The target was a bacterial acylphosphatase: MAKTAFKGYLSGLVQGVGMRYSVSQVAKEIGVSGGYVRNLRDGRVEVYIEGDEERVEELKRILESNEVGTGQIEEVEGEWLEPQENLTEFEIRK

The starting binder was a nanobody (VHH), numbered sequentially along its chain: QVKLEESGGGLVQAGRSLRLSCAASEHLSSLYSMGWFRQAPGKERESVAVINLEEDTTSYADSVKGRFTISRDNAKKTLYLQMNSLKPEDTAVYYCAAITEEYDFPSSWGQGTQVTVSS

Folding the sequences together gives this model.
Amino acid sequence: MAKTAFKGYLSGLVQGVGMRYSVSQVAKEIGVSGGYVRNLRDGRVEVYIEGDEERVEELKRILESNEVGTGQIEEVEGEWLEPQENLTEFEIRK
Amino acid sequence: QVKLEESGGGLVQAGRSLRLSCAASEHLSSLYSMGWFRQAPGKERESVAVINLEEDTTSYADSVKGRFTISRDNAKKTLYLQMNSLKPEDTAVYYCAAITEEYDFPSSWGQGTQVTVSS
């Protein structure tokens, strides 16, 4: 299976609503290889996902459909990448 | 744990304005973030507006952007929600919440104040 990465930026009412925790739980349930989620000073949430393409696509789809937590994701902007960090777990970063 | 008490709700005609207040038991400068949430009958509680008290940045639900404004008065230990151009769909119990940095999630809630918007 092909390995890939996605770095996304979540816009909307995404901070203060448990988004980082909710994203990390979904990422672990899907079984991506690793990644991180963190709050940005501009009010967005940055998410980076590494793993099998099918699993990374599934997490991306869940974010785009606003099916994560009590927040309101209005837009997911991002790019597909070659895996940059070879992470072995999904982390919540500050 | 911070104690929060909402006030300012009531019955108001559509198109009119209302300002909600949330009195906190401690200085707002000691808190990370606060927000307003609402719950209409038969629906799940939803986020309305959040302010990060350290960065002084605000975010709003799409349904209230341009109509609602979250603000604070540190001297009065009070968070506000100015609600303009009210619509019947804004009818709900409105809750104030304090949000911790550790979880970035509401950890303390007020008991709520009812807002009813008549057409």

All structures and binding effects described here came from computation, and none was measured.

## Variant 1: I99H

With I99H made in the binder's CDR3, recognition of the target was predicted to deteriorate. In the reference (the best design so far, here the starting one), Ile99 rested against Gly16 in a target loop. With histidine, the complex could not be modelled reliably. Glycine leaves its backbone exposed, and an aliphatic side chain may have fitted that surface better than a polar ring. The mutation was dropped.

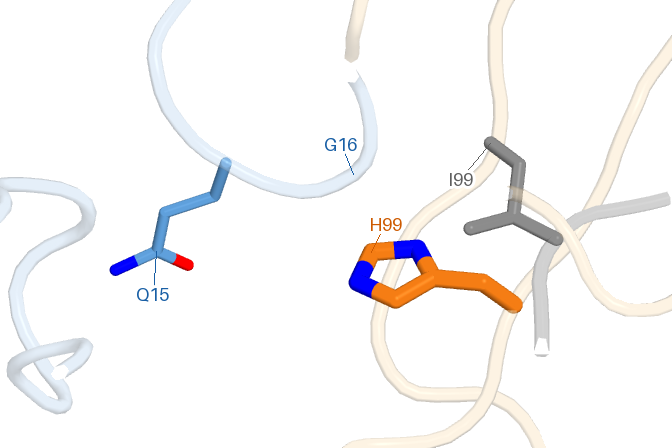
I99H beside target Gln15 and Gly16, with the old side chain gray, the new one orange and target residues blue. In every panel, a dashed line is a polar contact in that particular model; some don't hold up in repeat predictions, and the text doesn't count them.

## Variant 2: F105L

Following F105L in CDR3, the binder was expected to hold the target about as tightly as the reference. Phe105 had lain against target Val17 and Gly18, whereas leucine met Tyr21 in a helix. Binder Tyr103 also reached target Ile92, and there were small gains at Ser47 and Asp104. The aromatic ring seemed replaceable, but the reference stood.

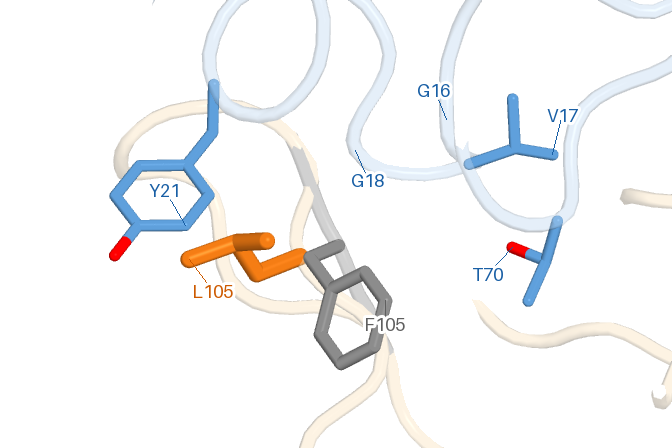
F105L with target Val17, Gly18 and Tyr21.

## Variant 3: D104I

The D104I change in CDR3 badly hurt predicted binding. Asp104 had hydrogen-bonded to target Asn39 and the Gly16 backbone, while its own main chain paired with Val17 and Gly18. Isoleucine gave no dependable complex and was rejected. Its side chain cannot form hydrogen bonds, so it probably left this polar site unsatisfied.

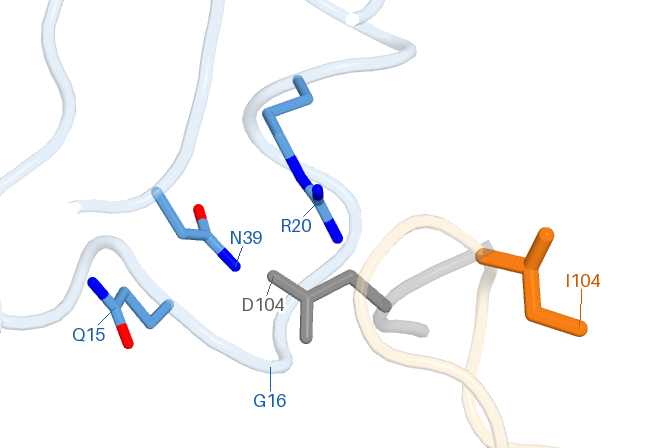
D104I with target Gly16, Arg20 and Asn39.

## Variant 4: T57I

When T57I was made in CDR2, modelled recognition of the target improved. Thr57 had only grazed target Arg41, whereas isoleucine settled against neighbouring Asp42. The larger nonpolar side chain plausibly covered more of this loop, since even charged residues offer carbon atoms to pack against. Binder Ser47 lost its backbone hydrogen bond to target Gln72. This variant became the reference.

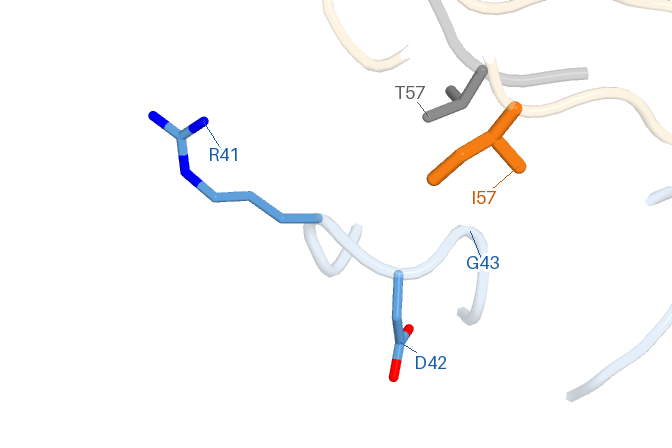
T57I with target Arg41, Asp42 and Gly43.

## Variant 5: Y32W, S59D, E101R, F105R

Following Y32W, S59D, E101R and F105R together, the binder was predicted to bind far less tightly. In CDR1, Trp32 met target Gly16, where tyrosine had only brushed Asn39. In CDR2, Asp59 kept serine's contact with target Leu13 and added hydrogen bonds to Gln72 and the Gly71 backbone. In CDR3, Arg101 retained the backbone hydrogen bond to target Arg20, while residue 105 left Val17 and Gly18 for Ile92.

The binder shifted on the target, gaining some contacts but losing Ser47's contact with target Leu13 and Glu55's salt bridge to target Arg41. No single mutation could be blamed, and the set was discarded.

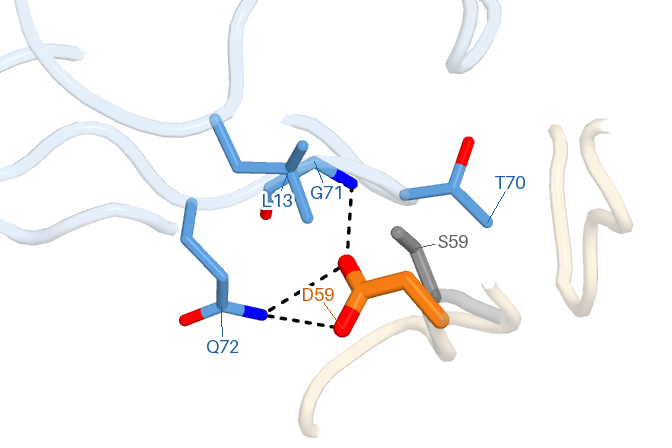
S59D with target Leu13, Gly71 and Gln72, the old binder laid onto the new pose.

## Variant 6: D104Y

The D104Y change was computed to hurt binding severely. Asp104 had sat against target Gln15 amid hydrogen bonds to Gly16, Val17, Gly18 and Asn39. With tyrosine, no trustworthy arrangement emerged. Its hydroxyl can hydrogen-bond, but at the end of a bulky, uncharged ring it was probably a poor substitute for a compact carboxylate. Aspartate was retained.

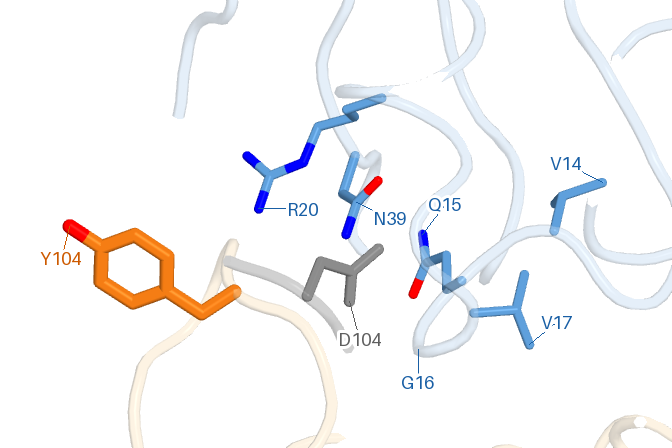
D104Y with target Gly16, Arg20 and Asn39, the variant laid onto the earlier design's pose.

## Variant 7: S59L

With S59L made in CDR2, recognition of the target was predicted to improve greatly. Serine had touched only target Leu13. Leucine kept that contact and extended to Gln15 and Gly43, apparently filling a space between the two target loops with nonpolar surface. This variant, carrying T57I and S59L, became the reference.

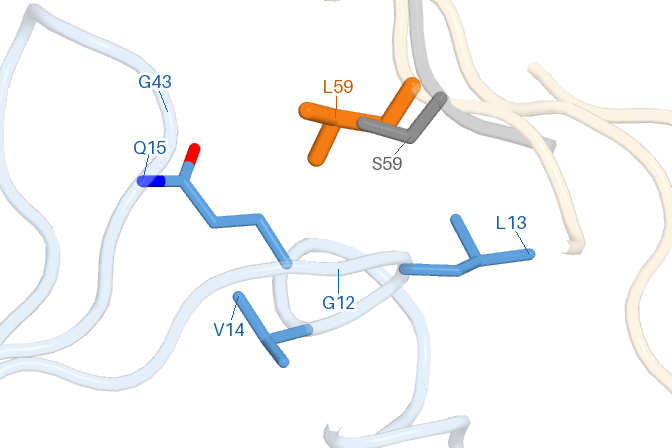
S59L with target Leu13, Gln15 and Gly43.

## Variant 8: I57S

Following I57S, the binder was expected to hold the target less tightly. In the reference, Ile57 now leaned on target Arg41, while serine made no lasting contact. A new hydrogen bond from binder Ser47 to target Gln72 did not compensate. Like the earlier comparison with threonine, this suggested that position 57 benefited from nonpolar bulk. Isoleucine stayed.

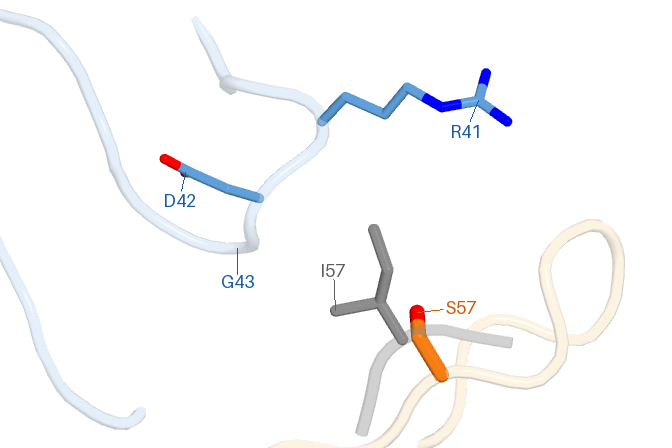
I57S with target Arg41, Asp42 and Gly43.

## Variant 9: S33A, T100D, Y103H, F105R

The combined S33A, T100D, Y103H and F105R changes helped predicted binding. Position 33 in CDR1 and position 100 in CDR3 had no persistent target contact before or after. His103 just reached target Gly18, where tyrosine had made no stable contact. Arg105 lay against Gly18 but lacked phenylalanine's contact with Val17.

These contacts did not explain the gain, and no mutation could be credited alone. All four were carried into the new reference, including F105R, which had also been part of the rejected variant 5.

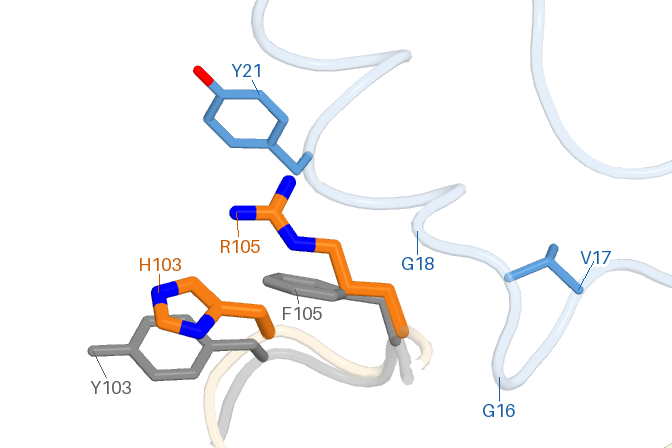
F105R and Y103H with target Val17, Gly18 and Tyr21.

## Variant 10: L59S

When the reversion L59S was made, modelled recognition of the target deteriorated. Serine kept target Leu13 but gave up Gln15 and Gly43. Elsewhere, binder Ile57 slid from target Arg41 to Asp42, framework Phe37 left target Val17, and Asp104 lost a salt bridge to target Arg20 that the reference had by then acquired. Leucine may therefore have helped seat the wider interface, and it was kept.

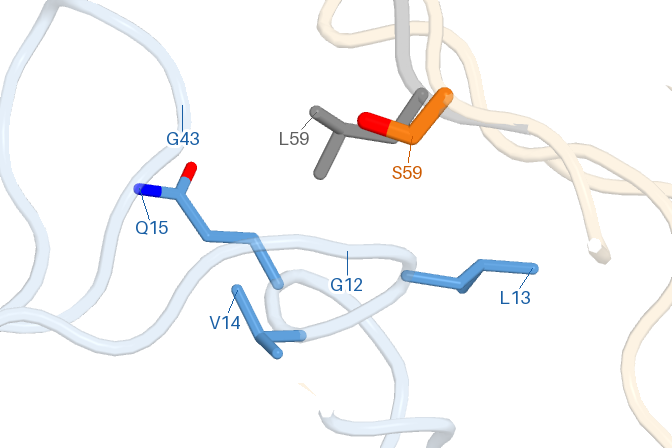
L59S with target Leu13, Gln15 and Gly43.

## Variant 11: V50Y

Following V50Y in CDR2, predicted binding was about as tight as in the reference. Valine had contacted target Leu13, whereas the longer tyrosine reached Gln15 and Gly16. Binder Phe37 lost target Val17, Asp104 lost its salt bridge, and a backbone hydrogen bond to target Gln72 passed from Ser47 to Asp62. Gains and losses appeared to cancel, and Val50 remained.

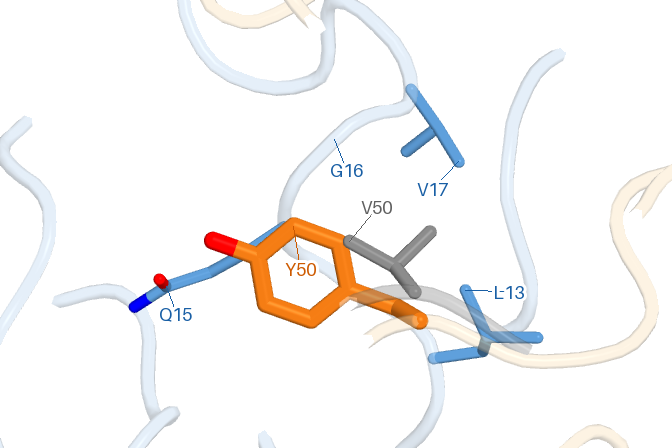
V50Y with target Leu13, Gln15 and Gly16.

## Variant 12: H103L

The H103L change in CDR3 was roughly neutral for computed binding. Histidine and leucine both only skimmed target Gly18, so side-chain chemistry probably mattered little here. Binder Phe37 again lost target Val17, and Asp62 again replaced Ser47 in the backbone hydrogen bond to target Gln72. The reference kept His103.

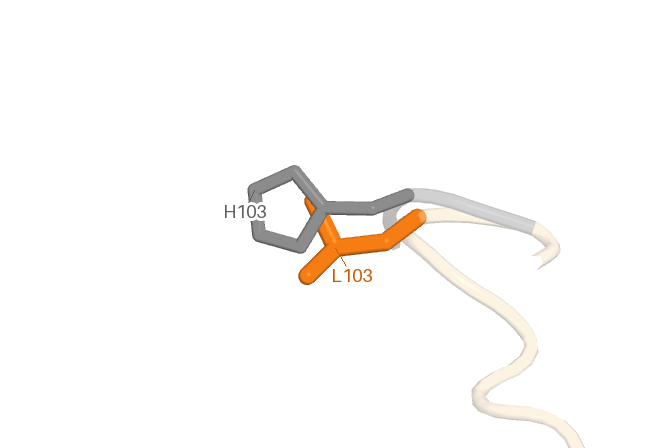
H103L, with no target residue close enough to be drawn.

## Variant 13: E55Y

With E55Y made in CDR2, recognition of the target was predicted to continue essentially unaltered. Glu55, which had formed a salt bridge with target Arg41 in the starting design, hardly reached it in this reference. Tyrosine lay against Arg41, a common pairing for an aromatic ring, but binder Asp104 lost its salt bridge to target Arg20. With no net benefit, the mutation was set aside.

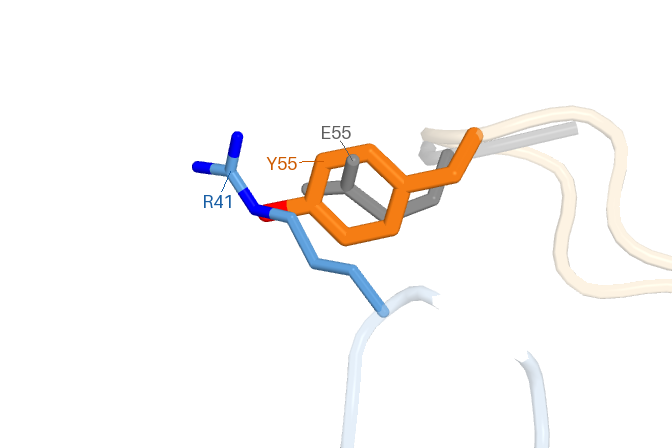
E55Y with target Arg41.

## Variant 14: L53F, L59S, D104Y, R105D

Following L53F, L59S, D104Y and R105D, the binder was expected to bind far less tightly. It could not be placed reliably on the target. Leu53 in CDR2 had made no regular contact, but Leu59 had spanned target Leu13, Gln15 and Gly43, Asp104 had held the polar network, and Arg105 had touched Gly18. L59S and D104Y had each been unfavorable alone and were likely contributors, leaving the other two mutations unresolved. None was kept.

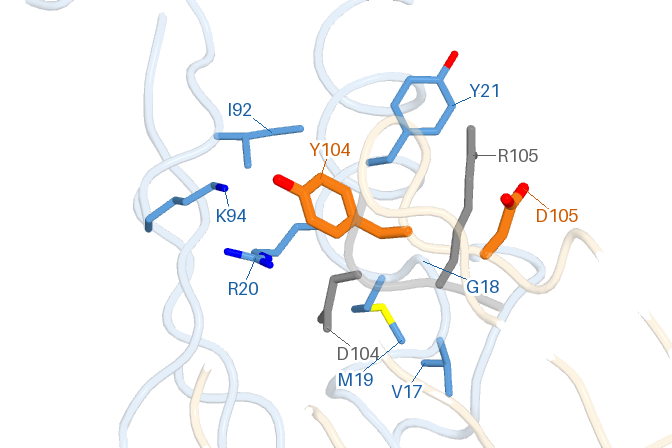
D104Y and R105D with target Val17, Gly18, Arg20 and Tyr21.

## Variant 15: D104L

The D104L change sharply hurt predicted binding, and no credible complex was obtained. Leucine resembles aspartate in size and branching, but its side chain could supply neither the salt bridge to target Arg20 nor the hydrogen bonds to Gly16 and Asn39. Shape alone therefore seemed insufficient, and Asp104 stayed.

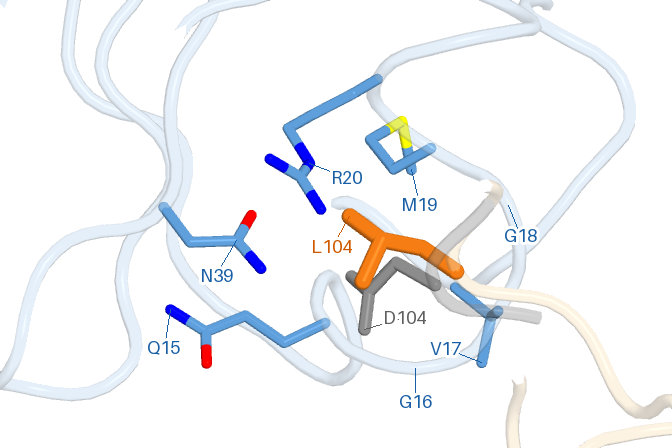
D104L with target Gly16, Arg20 and Asn39, the variant laid onto the earlier design's pose.

## Variant 16: D104E

When D104E was made, modelled recognition of the target deteriorated greatly. Glutamate preserved the salt bridge to target Arg20, the hydrogen bond to Asn39 and the main-chain pairing with Val17 and Gly18. However, it only pressed against Gly16, whose backbone aspartate had hydrogen-bonded. Binder Phe37 lost target Val17, while Arg105 gained target Tyr21.

These modest changes only partly explained so large a loss. The extra methylene may have misplaced the carboxylate, implying that length mattered as well as charge. The variant was rejected.

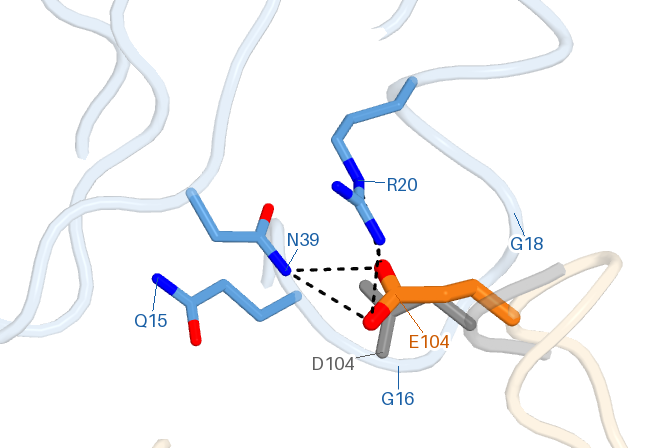
D104E with target Gly16, Arg20 and Asn39.

## Variant 17: E55G, L59S, D104Y, R105D

Following E55G, L59S, D104Y and R105D, the binder was predicted to hold the target much more weakly, and its position was left uncertain. Glycine removed a side chain that had only brushed target Arg41. The other mutations, shared with variant 14, replaced the residues that had engaged target Leu13, Gln15, Gly43 and the site around Gly16 and Arg20. Those shared changes probably dominated, so little could be learned about E55G. The reference stood.

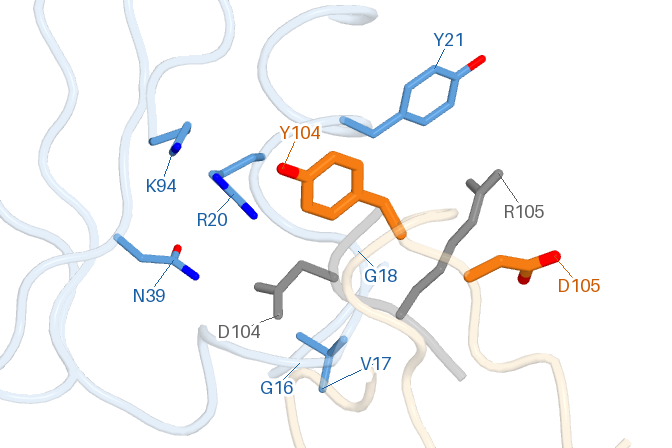
D104Y and R105D with target Gly18, Arg20 and Asn39, the variant laid onto the earlier design's pose.

## Variant 18: P106F

The P106F change in CDR3 hurt computed binding severely, leaving no well-defined complex. Pro106 had made only glancing contact with target Gly16, too little to explain the effect. Proline restricts the backbone and may have held nearby Asp104 in position, or the phenyl ring may have been too large for the space. Proline was retained.

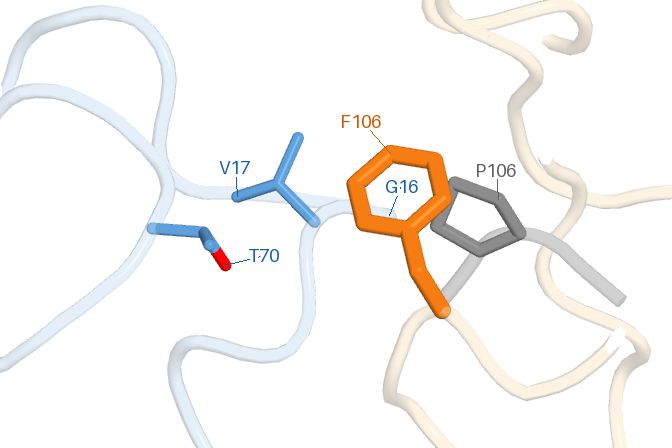
P106F with target Gly16, Val17 and Thr70.

## Variant 19: L59Y

With L59Y made, recognition of the target was predicted to deteriorate greatly. Tyrosine touched target Leu13, Gln15 and Gly43, as leucine had, and added a hydrogen bond to Gln15. However, binder Ile57 lost target Arg41, and Asp104 lost its salt bridge to target Arg20. The ring may have been too large to sit there without disturbing the rest of the binder. Leu59 was kept.

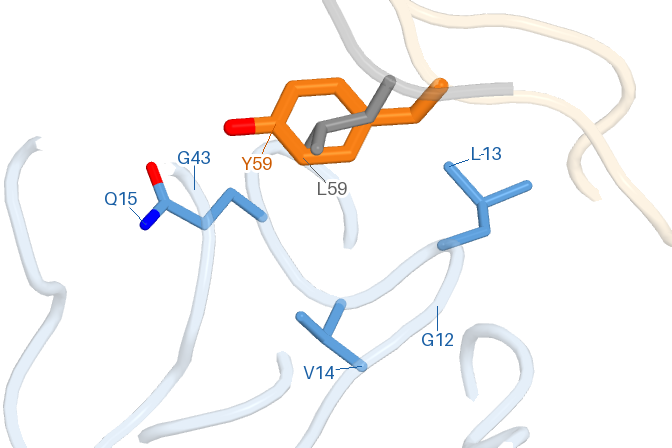
L59Y with target Leu13, Gln15 and Gly43.

## The final design

The best design overall was variant 9, which carried S33A, T57I, S59L, T100D, Y103H and F105R. Its interface was modelled with confidence, and its predicted binding was far better than that of the starting nanobody.

Its sequence was: QVKLEESGGGLVQAGRSLRLSCAASEHLSSLYAMGWFRQAPGKERESVAVINLEEDITLYADSVKGRFTISRDNAKKTLYLQMNSLKPEDTAVYYCAAIDEEHDRPSSWGQGTQVTVSS

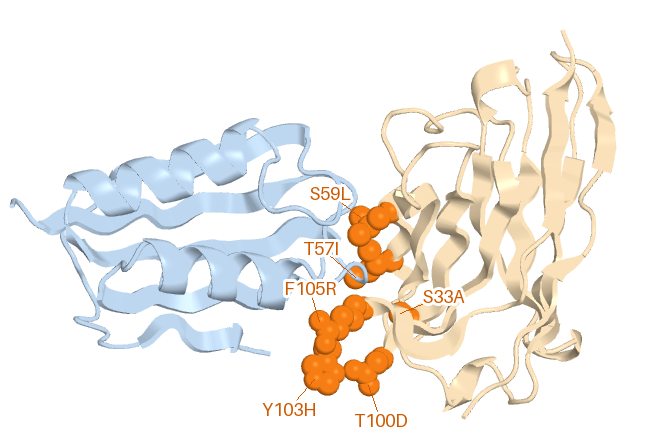
The whole final complex, with the target pale blue, the binder pale orange and side chains that differ from the start as orange spheres.

## What the predictions favored

The predictions favored a short, acidic side chain at binder position 104, engaging the target's Gly16–Gly18 loop, Arg20 and Asn39. Every replacement for aspartate fared far worse, even glutamate. Nearby, Ile99 against target Gly16 was preferred to histidine, and Pro106 to phenylalanine.

In CDR2, they favored medium-sized aliphatic side chains. Leu59 spanned target Leu13, Gln15 and Gly43, where serine seemed too small and tyrosine too large. Ile57, beside the target's Arg41 and Asp42, outperformed threonine and serine.

The framework also contributed, with Phe37 on target Val17, Ser47 at Leu13 and Gln72, and Asp62 and Lys65 at Glu74, although these positions were never mutated. Positions 50, 55, 103 and 105 tolerated the single substitutions tried.

Overall, the predictions argued against altering Asp104, removing its supporting proline, or placing small polar residues at 57 and 59. They also argued against judging a mutation by its new contacts alone, since an added hydrogen bond could come with a poorer fit elsewhere.